# Design review: an antibody Fv against MbtB

A phenylalanine on a target helix gave this site its character, offering a hydrophobic surface among arginines and acidic side chains. The target was phenyloxazoline synthase MbtB from Corynebacterium, possibly a single domain of it. All structures were predictions, and every change in binding came from a computational assessment of them, with nothing measured.

Target sequence: MSEQDDRTVGTVGTTGDAGGAVPAGAGTPGAGPAELDAVMDRLTAKVAGLMNIGVSEIDPEEELMDQGLDSVRLVEVVSFLREQGYRADFADLAEDSSLSAWRELLEDLGEDLGD

Starting Fv: VH: EVQLVQSGAEVKKPGASVKVSCKASGYSFTKQTFHWVRQAPGQGLEWIGGIELILDDGFYRRKFQGRVTMTADTSTSTVYMELSSLRSEDTAVYYCARIEDIFSESFSYWGQGTLVTVSS VL: DVQVTQSPSSLSASVGDRVTITCRSSQSTKRSNGKDRLSWYLHKPGKAPQLLIYEASNLESGVPDRFSGSGSGTDFTLTISSLQPEDFATYYCQQKYLSTFTFGQGTKVEIK

Predicted complex (target, then binder):
Amino acid sequence: MSEQDDRTVGTVGTTGDAGGAVPAGAGTPGAGPAELDAVMDRLTAKVAGLMNIGVSEIDPEEELMDQGLDSVRLVEVVSFLREQGYRADFADLAEDSSLSAWRELLEDLGEDLGD
Amino acid sequence: EVQLVQSGAEVKKPGASVKVSCKASGYSFTKQTFHWVRQAPGQGLEWIGGIELILDDGFYRRKFQGRVTMTADTSTSTVYMELSSLRSEDTAVYYCARIEDIFSESFSYWGQGTLVTVSS
Amino acid sequence: DVQVTQSPSSLSASVGDRVTITCRSSQSTKRSNGKDRLSWYLHKPGKAPQLLIYEASNLESGVPDRFSGSGSGTDFTLTISSLQPEDFATYYCQQKYLSTFTFGQGTKVEIK
Repeated sequence: MSEQDDRTVGTVGTTGDAGGAVPAGAGTPGAGPAELDAVMDRLTAKVAGLMNIGVSEIDPEEELMDQGLDSVRLVEVVSFLREQGYRADFADLAEDSSLSAWRELLEDLGEDLGD
Repeated sequence: EVQLVQSGAEVKKPGASVKVSCKASGYSFTKQTFHWVRQAPGQGLEWIGGIELILDDGFYRRKFQGRVTMTADTSTSTVYMELSSLRSEDTAVYYCARIEDIFSESFSYWGQGTLVTVSS
Repeated sequence: DVQVTQSPSSLSASVGDRVTITCRSSQSTKRSNGKDRLSWYLHKPGKAPQLLIYEASNLESGVPDRFSGSGSGTDFTLTISSLQPEDFATYYCQQKYLSTFTFGQGTKVEIK
């Protein structure tokens, strides 16, 4: 873990949802394939919302930045992932902006966060 | 043009803290990511951590976790690194560095360095 | 932890020599788009480090073309095709893996 804290707890924006935003604690993400699947579902829905399209319109193998996700919206994706407990880097996300590549990145980040 | 100008040399006793500043010029300070790298005498370069200003988020190498804090003052375009609980092995030249943009991974711009000496 | 090891730790050379420095990482730097997150720096005492090569093989603006980088994945090489007097320095590779930046231990190039 090279990025644990003082990245412990960032200030997290509120959504008005049931109990406030909670950044995942160190070591929470990466509990298993089912948890990663759930995160990827939420991420896909987030991206679809940012692009103003349906989730079924996203090709998970094509780069999202080629499909309309701009760099301003990428900041929102990074912020969302940090709320989920994943410290994804802008360069990593932009380098291959496909959902399939992002799944691999999150899998790697979940293993690293376990330290 | 990008320039990083650091504060002057410091002499500290073991157990103290030091806060090094790095004043940046150029566009878009709040969209930048700054890093800190040190070199102890006779040693190589060692990455300490960084701060992403667009998210106001610091991230640190594990060995410095709990002893280092990186902050910024947007009104003066200055980033800071504070290292606490100083030991003699923290004697080093401390550099601030900056990536070209948030998508970059190489340190394109460097400050002149700040010597911090920790001695009893 | 990612480990980055340079070889050799030091070498002696003359002006005009071809110099080769290797860098090996315990973790691949390659991403799905094929880019390698590996950089090379030059460092002289009393001066700030200077970026030479980024993404394994791209020459930084203003750096002489006698410097070149090669390699992929875990194994990388910096080559100086004809050493000049200003090239006597310590050279570092640096990898980014996830959110961590790691320098090699350095290779000191000294005048013979």

Binder residues carry HC for the heavy chain or LC for the light chain, numbered sequentially along each. Residues without a chain label are the target's.

In the starting model, HC Ile54, Leu55, Ile102 and Phe103 gathered around that phenylalanine, Phe90. HC Glu52 and HC Asp57 formed salt bridges with Arg82 and Arg87. The light chain faced the acidic residues, with LC Arg31 and LC Arg37 paired with Asp92, and LC Lys96 with Asp89. This design served as the first lead.

## 1. HC position 102

The first mutant carried asparagine in place of HC Ile102, and it was predicted to bind more loosely than the starting design. The CDR-H3 isoleucine had rested against Phe90, whereas the mutant could not be placed reliably on the target. A polar amide was probably a poor substitute for a hydrocarbon side chain beside an aromatic ring. The mutation was dropped.

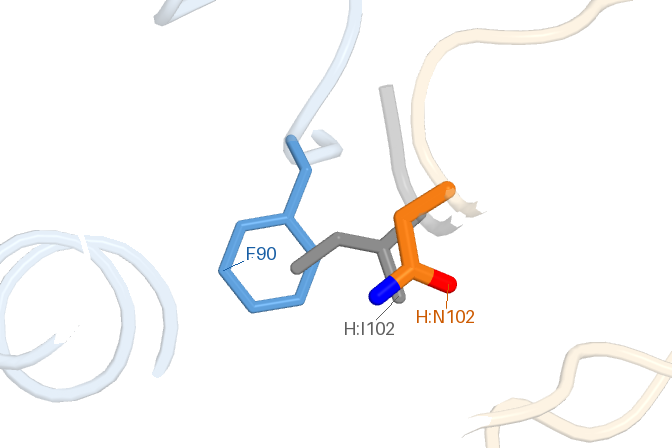
Asparagine in place of HC Ile102 near target Phe90, with the old side chain in gray, the new one in orange and the target in blue. Only one of the repeated predictions is pictured each time, with dashes for its possible hydrogen bonds; some don't hold up in repeat predictions, and the text doesn't count them.

## 2. HC position 52, LC positions 29 and 99

Aspartate in place of HC Glu52, valine in place of LC Thr29 and threonine in place of LC Ser99 gave far worse predicted binding than the current lead. HC Glu52 had bridged to Arg82 and Arg87, and LC Ser99 had hydrogen-bonded to the Arg87 backbone. LC Thr29 had made no consistent contact. With no dependable model of the new complex, disruption around Arg87 was only a plausible explanation. None of the mutations was kept.

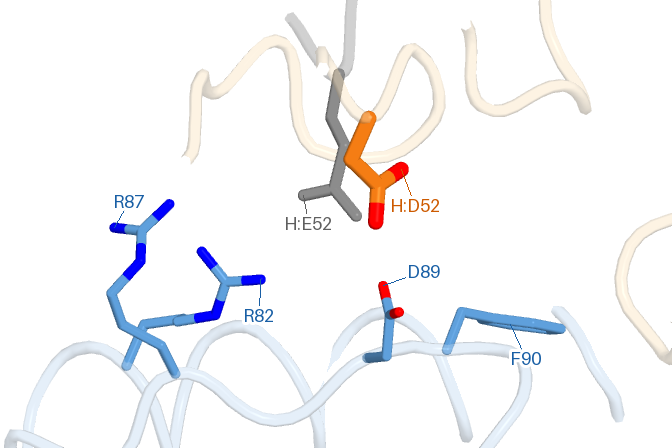
Aspartate in place of HC Glu52, with target Arg82, Arg87, Asp89 and Phe90.

## 3. LC position 37

The complex bearing tyrosine in place of LC Arg37 was computed to be looser than that of the current lead, which stayed in place. The CDR-L1 arginine had formed a salt bridge with Asp92, and the mutant's binding geometry was uncertain. Either the lost charge or the difficulty of housing a rigid ring could have contributed, and this mutant did not separate the two.

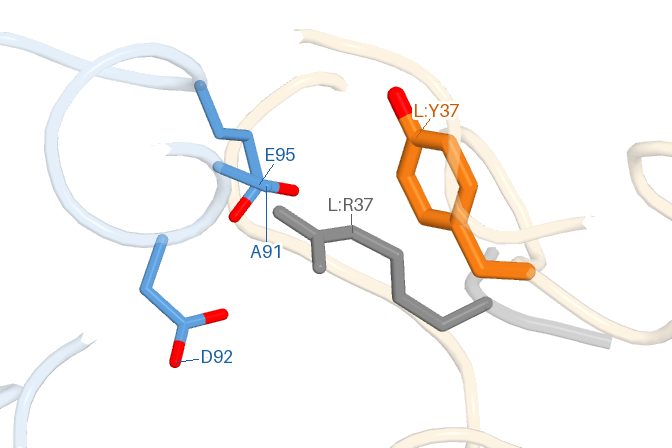
Tyrosine in place of LC Arg37, with target Ala91, Asp92 and Glu95.

## 4. LC positions 37, 98 and 99

With methionine in place of LC Arg37, phenylalanine in place of LC Leu98 and arginine in place of LC Ser99, the target was expected to be held far more weakly. The original residues had supplied, respectively, a salt bridge to Asp92, packing against Asp108, Leu109 and Asp112, and a hydrogen bond to the Arg87 backbone. No trustworthy arrangement emerged for the mutant. Enlarging adjacent CDR-L3 side chains may have crowded the interface, though no single mutation could be blamed. The starting design remained the lead.

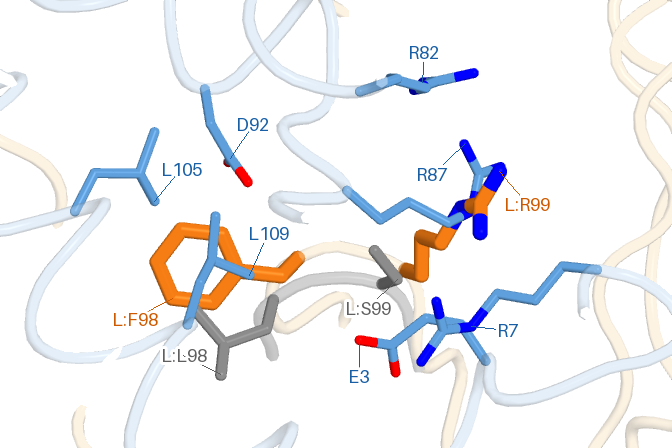
Phenylalanine in place of LC Leu98 and arginine in place of LC Ser99, overlaid on the earlier design's pose, with target residues including Arg82, Arg87, Asp92, Leu105 and Leu109.

## 5. LC position 34

Next came lysine in place of LC Gly34, and the resulting Fv was predicted to be a far tighter binder than the current lead. Glycine had made no lasting contact, but lysine formed a salt bridge with Glu63 and lay against Glu95 and Asp96. A long, positive side chain appeared well suited to this acidic patch.

The pose also shifted. LC Arg31 left Asp92 and Glu95 to contact Leu105 and form a salt bridge with Asp108, while LC Asn33 lost its hydrogen bond to Glu95. The gain may therefore have reflected this rearrangement as well as the new charge. The mutant became the current lead.

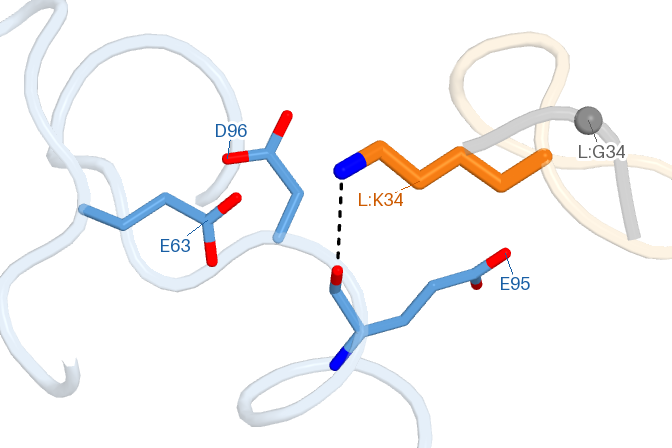
Lysine in place of LC Gly34, with the old binder overlaid on the new pose and target Glu63, Glu95 and Asp96 shown.

## 6. HC positions 55 and 103, LC position 96

Against the current lead, serine in place of HC Leu55, valine in place of HC Phe103 and asparagine in place of LC Lys96 came out far worse in predicted binding. HC Leu55 had covered Val78 and Phe90, HC Phe103 had nestled against Leu74, Phe90 and Ala94, and LC Lys96 had paired with Asp89 and Asp92. The mutant's placement was unresolved, and it was set aside. Reduced hydrophobic coverage was a reasonable suspect, but could not be disentangled from the light-chain mutation.

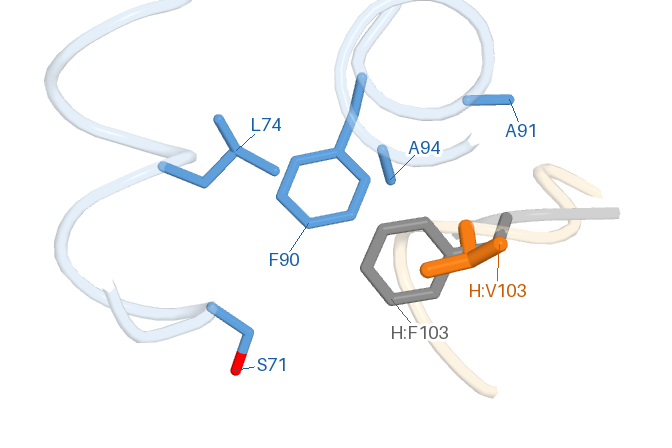
Valine in place of HC Phe103, with target Ser71, Leu74, Phe90, Ala91 and Ala94.

## 7. HC position 52, LC position 99

The complex with aspartate in place of HC Glu52 and threonine in place of LC Ser99 was modelled as looser than the current lead's. Aspartate, a methylene shorter than glutamate, kept the salt bridge to Arg82 but lost the one to Arg87, along with the contact with Phe90. Threonine leaned on Arg87 without making serine's hydrogen bonds to its backbone and side chain. Both mutations thus gave up polar contacts with Arg87, and a new contact between HC Leu55 and Arg82 apparently did not compensate. Neither was retained.

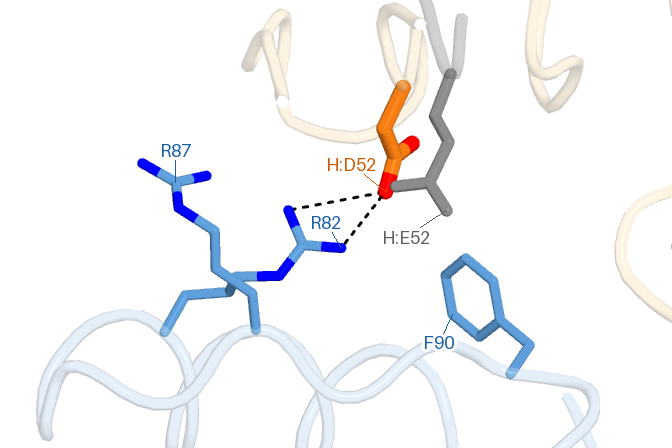
Aspartate in place of HC Glu52, with target Arg82, Arg87 and Phe90.

## 8. HC position 105, LC positions 37 and 101

Adopting threonine in place of HC Glu105, alanine in place of LC Arg37 and tryptophan in place of LC Phe101 was predicted to tighten the hold on the target. HC Glu105 had sat against Ala91, with its negative charge close to Asp89 and Asp92. The neutral threonine only grazed Ala91. Alanine gave up the arginine's salt bridges to Asp92 and Glu95, and tryptophan brushed Asp89 where phenylalanine had made no regular contact. As the pose moved, LC Arg31 met Asp92 and LC Lys34 left Asp96.

Relief of charge repulsion may have outweighed the lost salt bridges, although no mutation was tested alone. An arginine at LC position 37 was evidently dispensable in this combination. All three mutations entered the current lead.

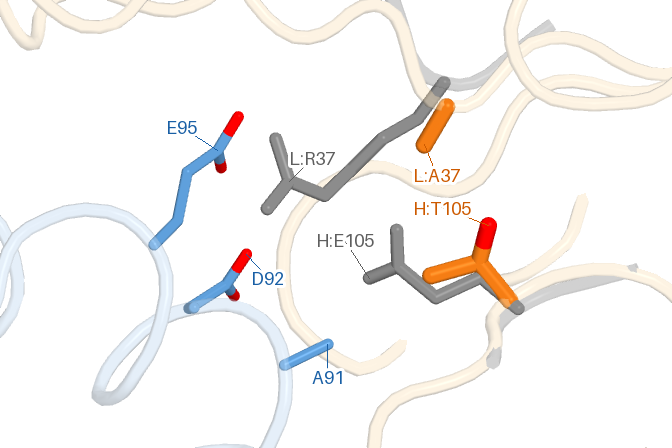
Threonine in place of HC Glu105 and alanine in place of LC Arg37, with target Ala91, Asp92 and Glu95.

## 9. HC position 52, LC positions 31 and 98

This mutant combined tyrosine in place of HC Glu52, methionine in place of LC Arg31 and lysine in place of LC Leu98, and it was computed to bind far more loosely than the current lead. HC Glu52 had engaged Arg82, Arg87 and Phe90, LC Arg31 had touched Asp92 and Leu105, and LC Leu98 had lain along Asp108, Leu109 and Asp112. The new contacts could not be established. Removing an acidic partner of the arginines may have been costly, as may putting a charge beside Leu109, despite the aspartates nearby. The lead was unchanged.

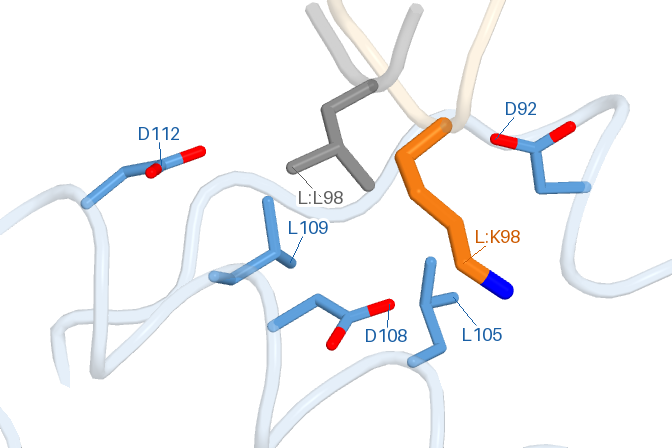
Lysine in place of LC Leu98, with target Asp92, Leu105, Asp108, Leu109 and Asp112.

## 10. HC position 58, LC position 99

Proline in place of HC Gly58 and asparagine in place of LC Ser99 gave better predicted binding than the current lead. In a shifted pose, asparagine preserved the hydrogen bonds to the Arg87 backbone and side chain and added packing against that residue. Neither glycine nor proline made a stable target contact, though proline might have stiffened CDR-H2. The credit could not be divided, and both mutations were carried forward.

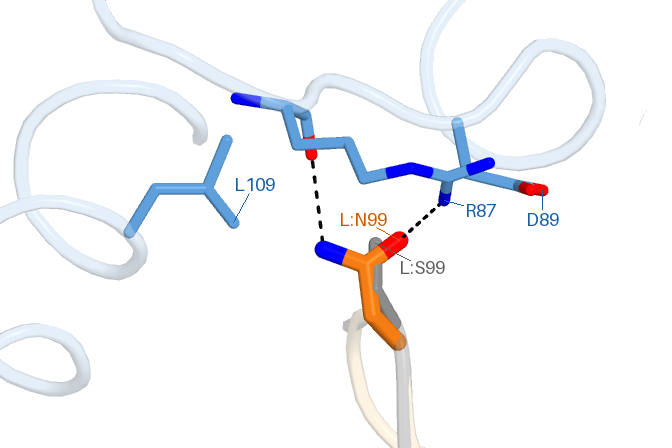
Asparagine in place of LC Ser99, with target Arg87, Asp89 and Leu109.

## 11. LC positions 96 and 98

The complex bearing asparagine in place of LC Lys96 and phenylalanine in place of LC Leu98 was expected to be far looser than the current lead's. Lysine had bridged to Asp89 and Asp92, and leucine had fitted against Asp108, Leu109 and Asp112. The mutant yielded no convincing bound structure and was discarded. Asparagine may have been too short to reach the aspartates, or phenylalanine too bulky for the helix surface. Each had appeared in an earlier unfavorable combination, but neither alone.

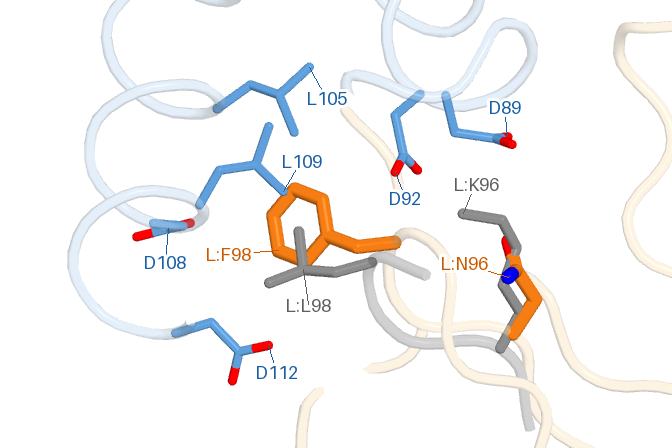
Phenylalanine in place of LC Leu98 and asparagine in place of LC Lys96, overlaid on the earlier design's pose, with target Asp89, Asp92, Leu105, Asp108, Leu109 and Asp112.

## 12. LC position 35

With arginine in place of LC Lys35, the target was predicted to be held about as tightly as by the current lead. The lysine's backbone had hydrogen-bonded to Glu95. Arginine instead bonded to the Ala91 backbone and rested on Glu95. Meanwhile LC Arg31 gained packing and a backbone hydrogen bond with Glu95, and LC Lys34 lost its contact there. The exchanges seemed to cancel, and lysine stayed.

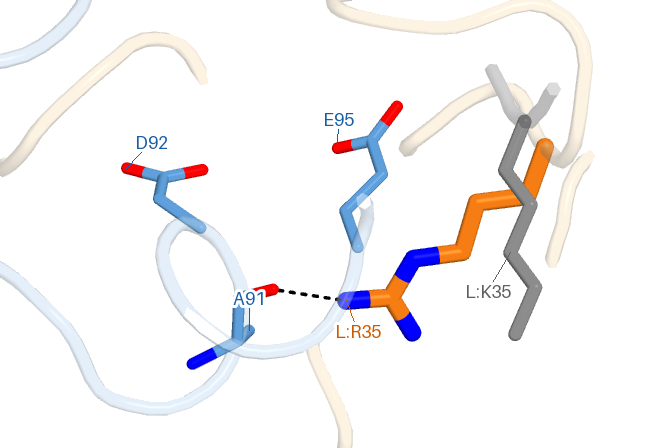
Arginine in place of LC Lys35, with target Ala91, Asp92 and Glu95.

## 13. LC position 96

The mutation under evaluation was tyrosine in place of LC Lys96, and its modelled affinity roughly matched the current lead's. The salt bridges to Asp89 and Asp92 disappeared, but tyrosine lay against both residues and hydrogen-bonded to Asp92. The pose shifted, and LC Asn99 lost its packing against Arg87. This suggested that reach and hydrogen bonding could stand in for positive charge here. The lead kept its lysine.

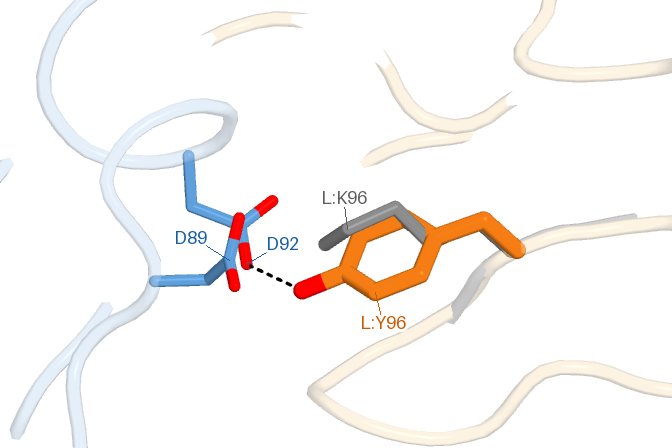
Tyrosine in place of LC Lys96, with target Asp89 and Asp92.

## 14. LC position 99

Compared with the current lead, threonine in place of LC Asn99 was worse in computed binding. The pose moved, and threonine still touched Arg87 but made no hydrogen bond to its backbone or side chain. This single mutation supported the inference that those bonds mattered. Since serine had made them, threonine's extra methyl group may have kept its hydroxyl from a suitable orientation. Asparagine was retained.

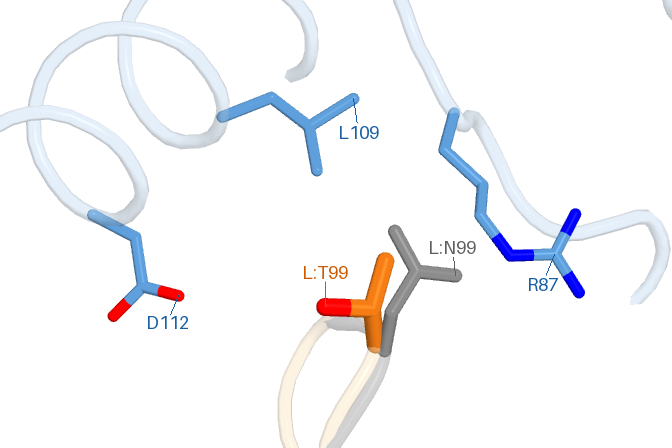
Threonine in place of LC Asn99, with the old binder overlaid on the new pose and target Arg87, Leu109 and Asp112 shown.

## 15. HC positions 52 and 104, LC position 99

The complex with aspartate in place of HC Glu52, glycine in place of HC Ser104 and threonine in place of LC Asn99 was predicted to be far looser than the current lead's. Aspartate again held Arg82 while losing Arg87 and Phe90, and threonine again lacked the hydrogen bonds to Arg87. Glycine made marginal contact with Ala91, where serine had had no steady partner. Poorer engagement of Arg87 probably contributed, perhaps along with a more flexible CDR-H3. The mutant was not adopted.

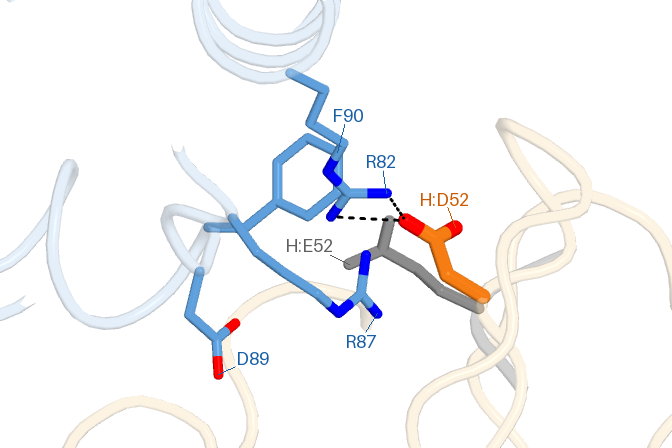
Aspartate in place of HC Glu52, with target Arg82, Arg87, Asp89 and Phe90.

## The final design and what the predictions favored

The best design overall was mutant 10: VH: EVQLVQSGAEVKKPGASVKVSCKASGYSFTKQTFHWVRQAPGQGLEWIGGIELILDDPFYRRKFQGRVTMTADTSTSTVYMELSSLRSEDTAVYYCARIEDIFSTSFSYWGQGTLVTVSS VL: DVQVTQSPSSLSASVGDRVTITCRSSQSTKRSNKKDALSWYLHKPGKAPQLLIYEASNLESGVPDRFSGSGSGTDFTLTISSLQPEDFATYYCQQKYLNTWTFGQGTKVEIK

It differed from the start by HC Pro58 and HC Thr105, together with LC Lys34, LC Ala37, LC Asn99 and LC Trp101. Its predicted binding was far better than the starting design's, and its interface was modelled with confidence.

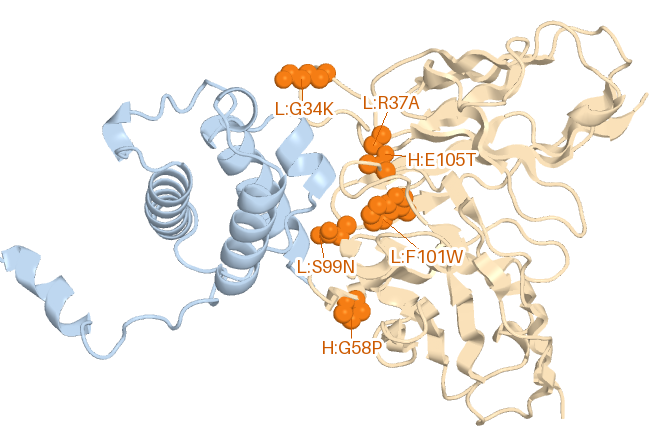
The final complex, with the target in pale blue, the binder in pale orange and the side chains that differ from the start as orange spheres.

On the heavy chain, the predictions favored hydrophobic cover for Phe90 and its surroundings, supplied by HC Ile54, Leu55, Ile102 and Phe103, of which only HC Ile102 was tested alone. They also favored polar contacts with Arg82 and Arg87. HC Glu52 and HC Asp57 reached both arginines, while asparagine or serine at LC position 99 hydrogen-bonded to Arg87.

Along the acidic surface, the clearest predicted gain came from a lysine at LC position 34 that reached Glu63. LC position 96 accepted a long hydrogen-bond donor, either lysine or tyrosine, and leucine remained the preferred residue at LC position 98. A neutral HC position 105 and a small LC position 37 were favored as part of one combination.

The predictions argued against asparagine at HC position 102, tyrosine at LC position 37 and threonine at LC position 99. On the less direct evidence of combined mutations, they also discouraged shortening or neutralizing HC Glu52, shrinking HC Leu55 or HC Phe103, putting asparagine at LC position 96, and putting an aromatic or charged residue in place of LC Leu98.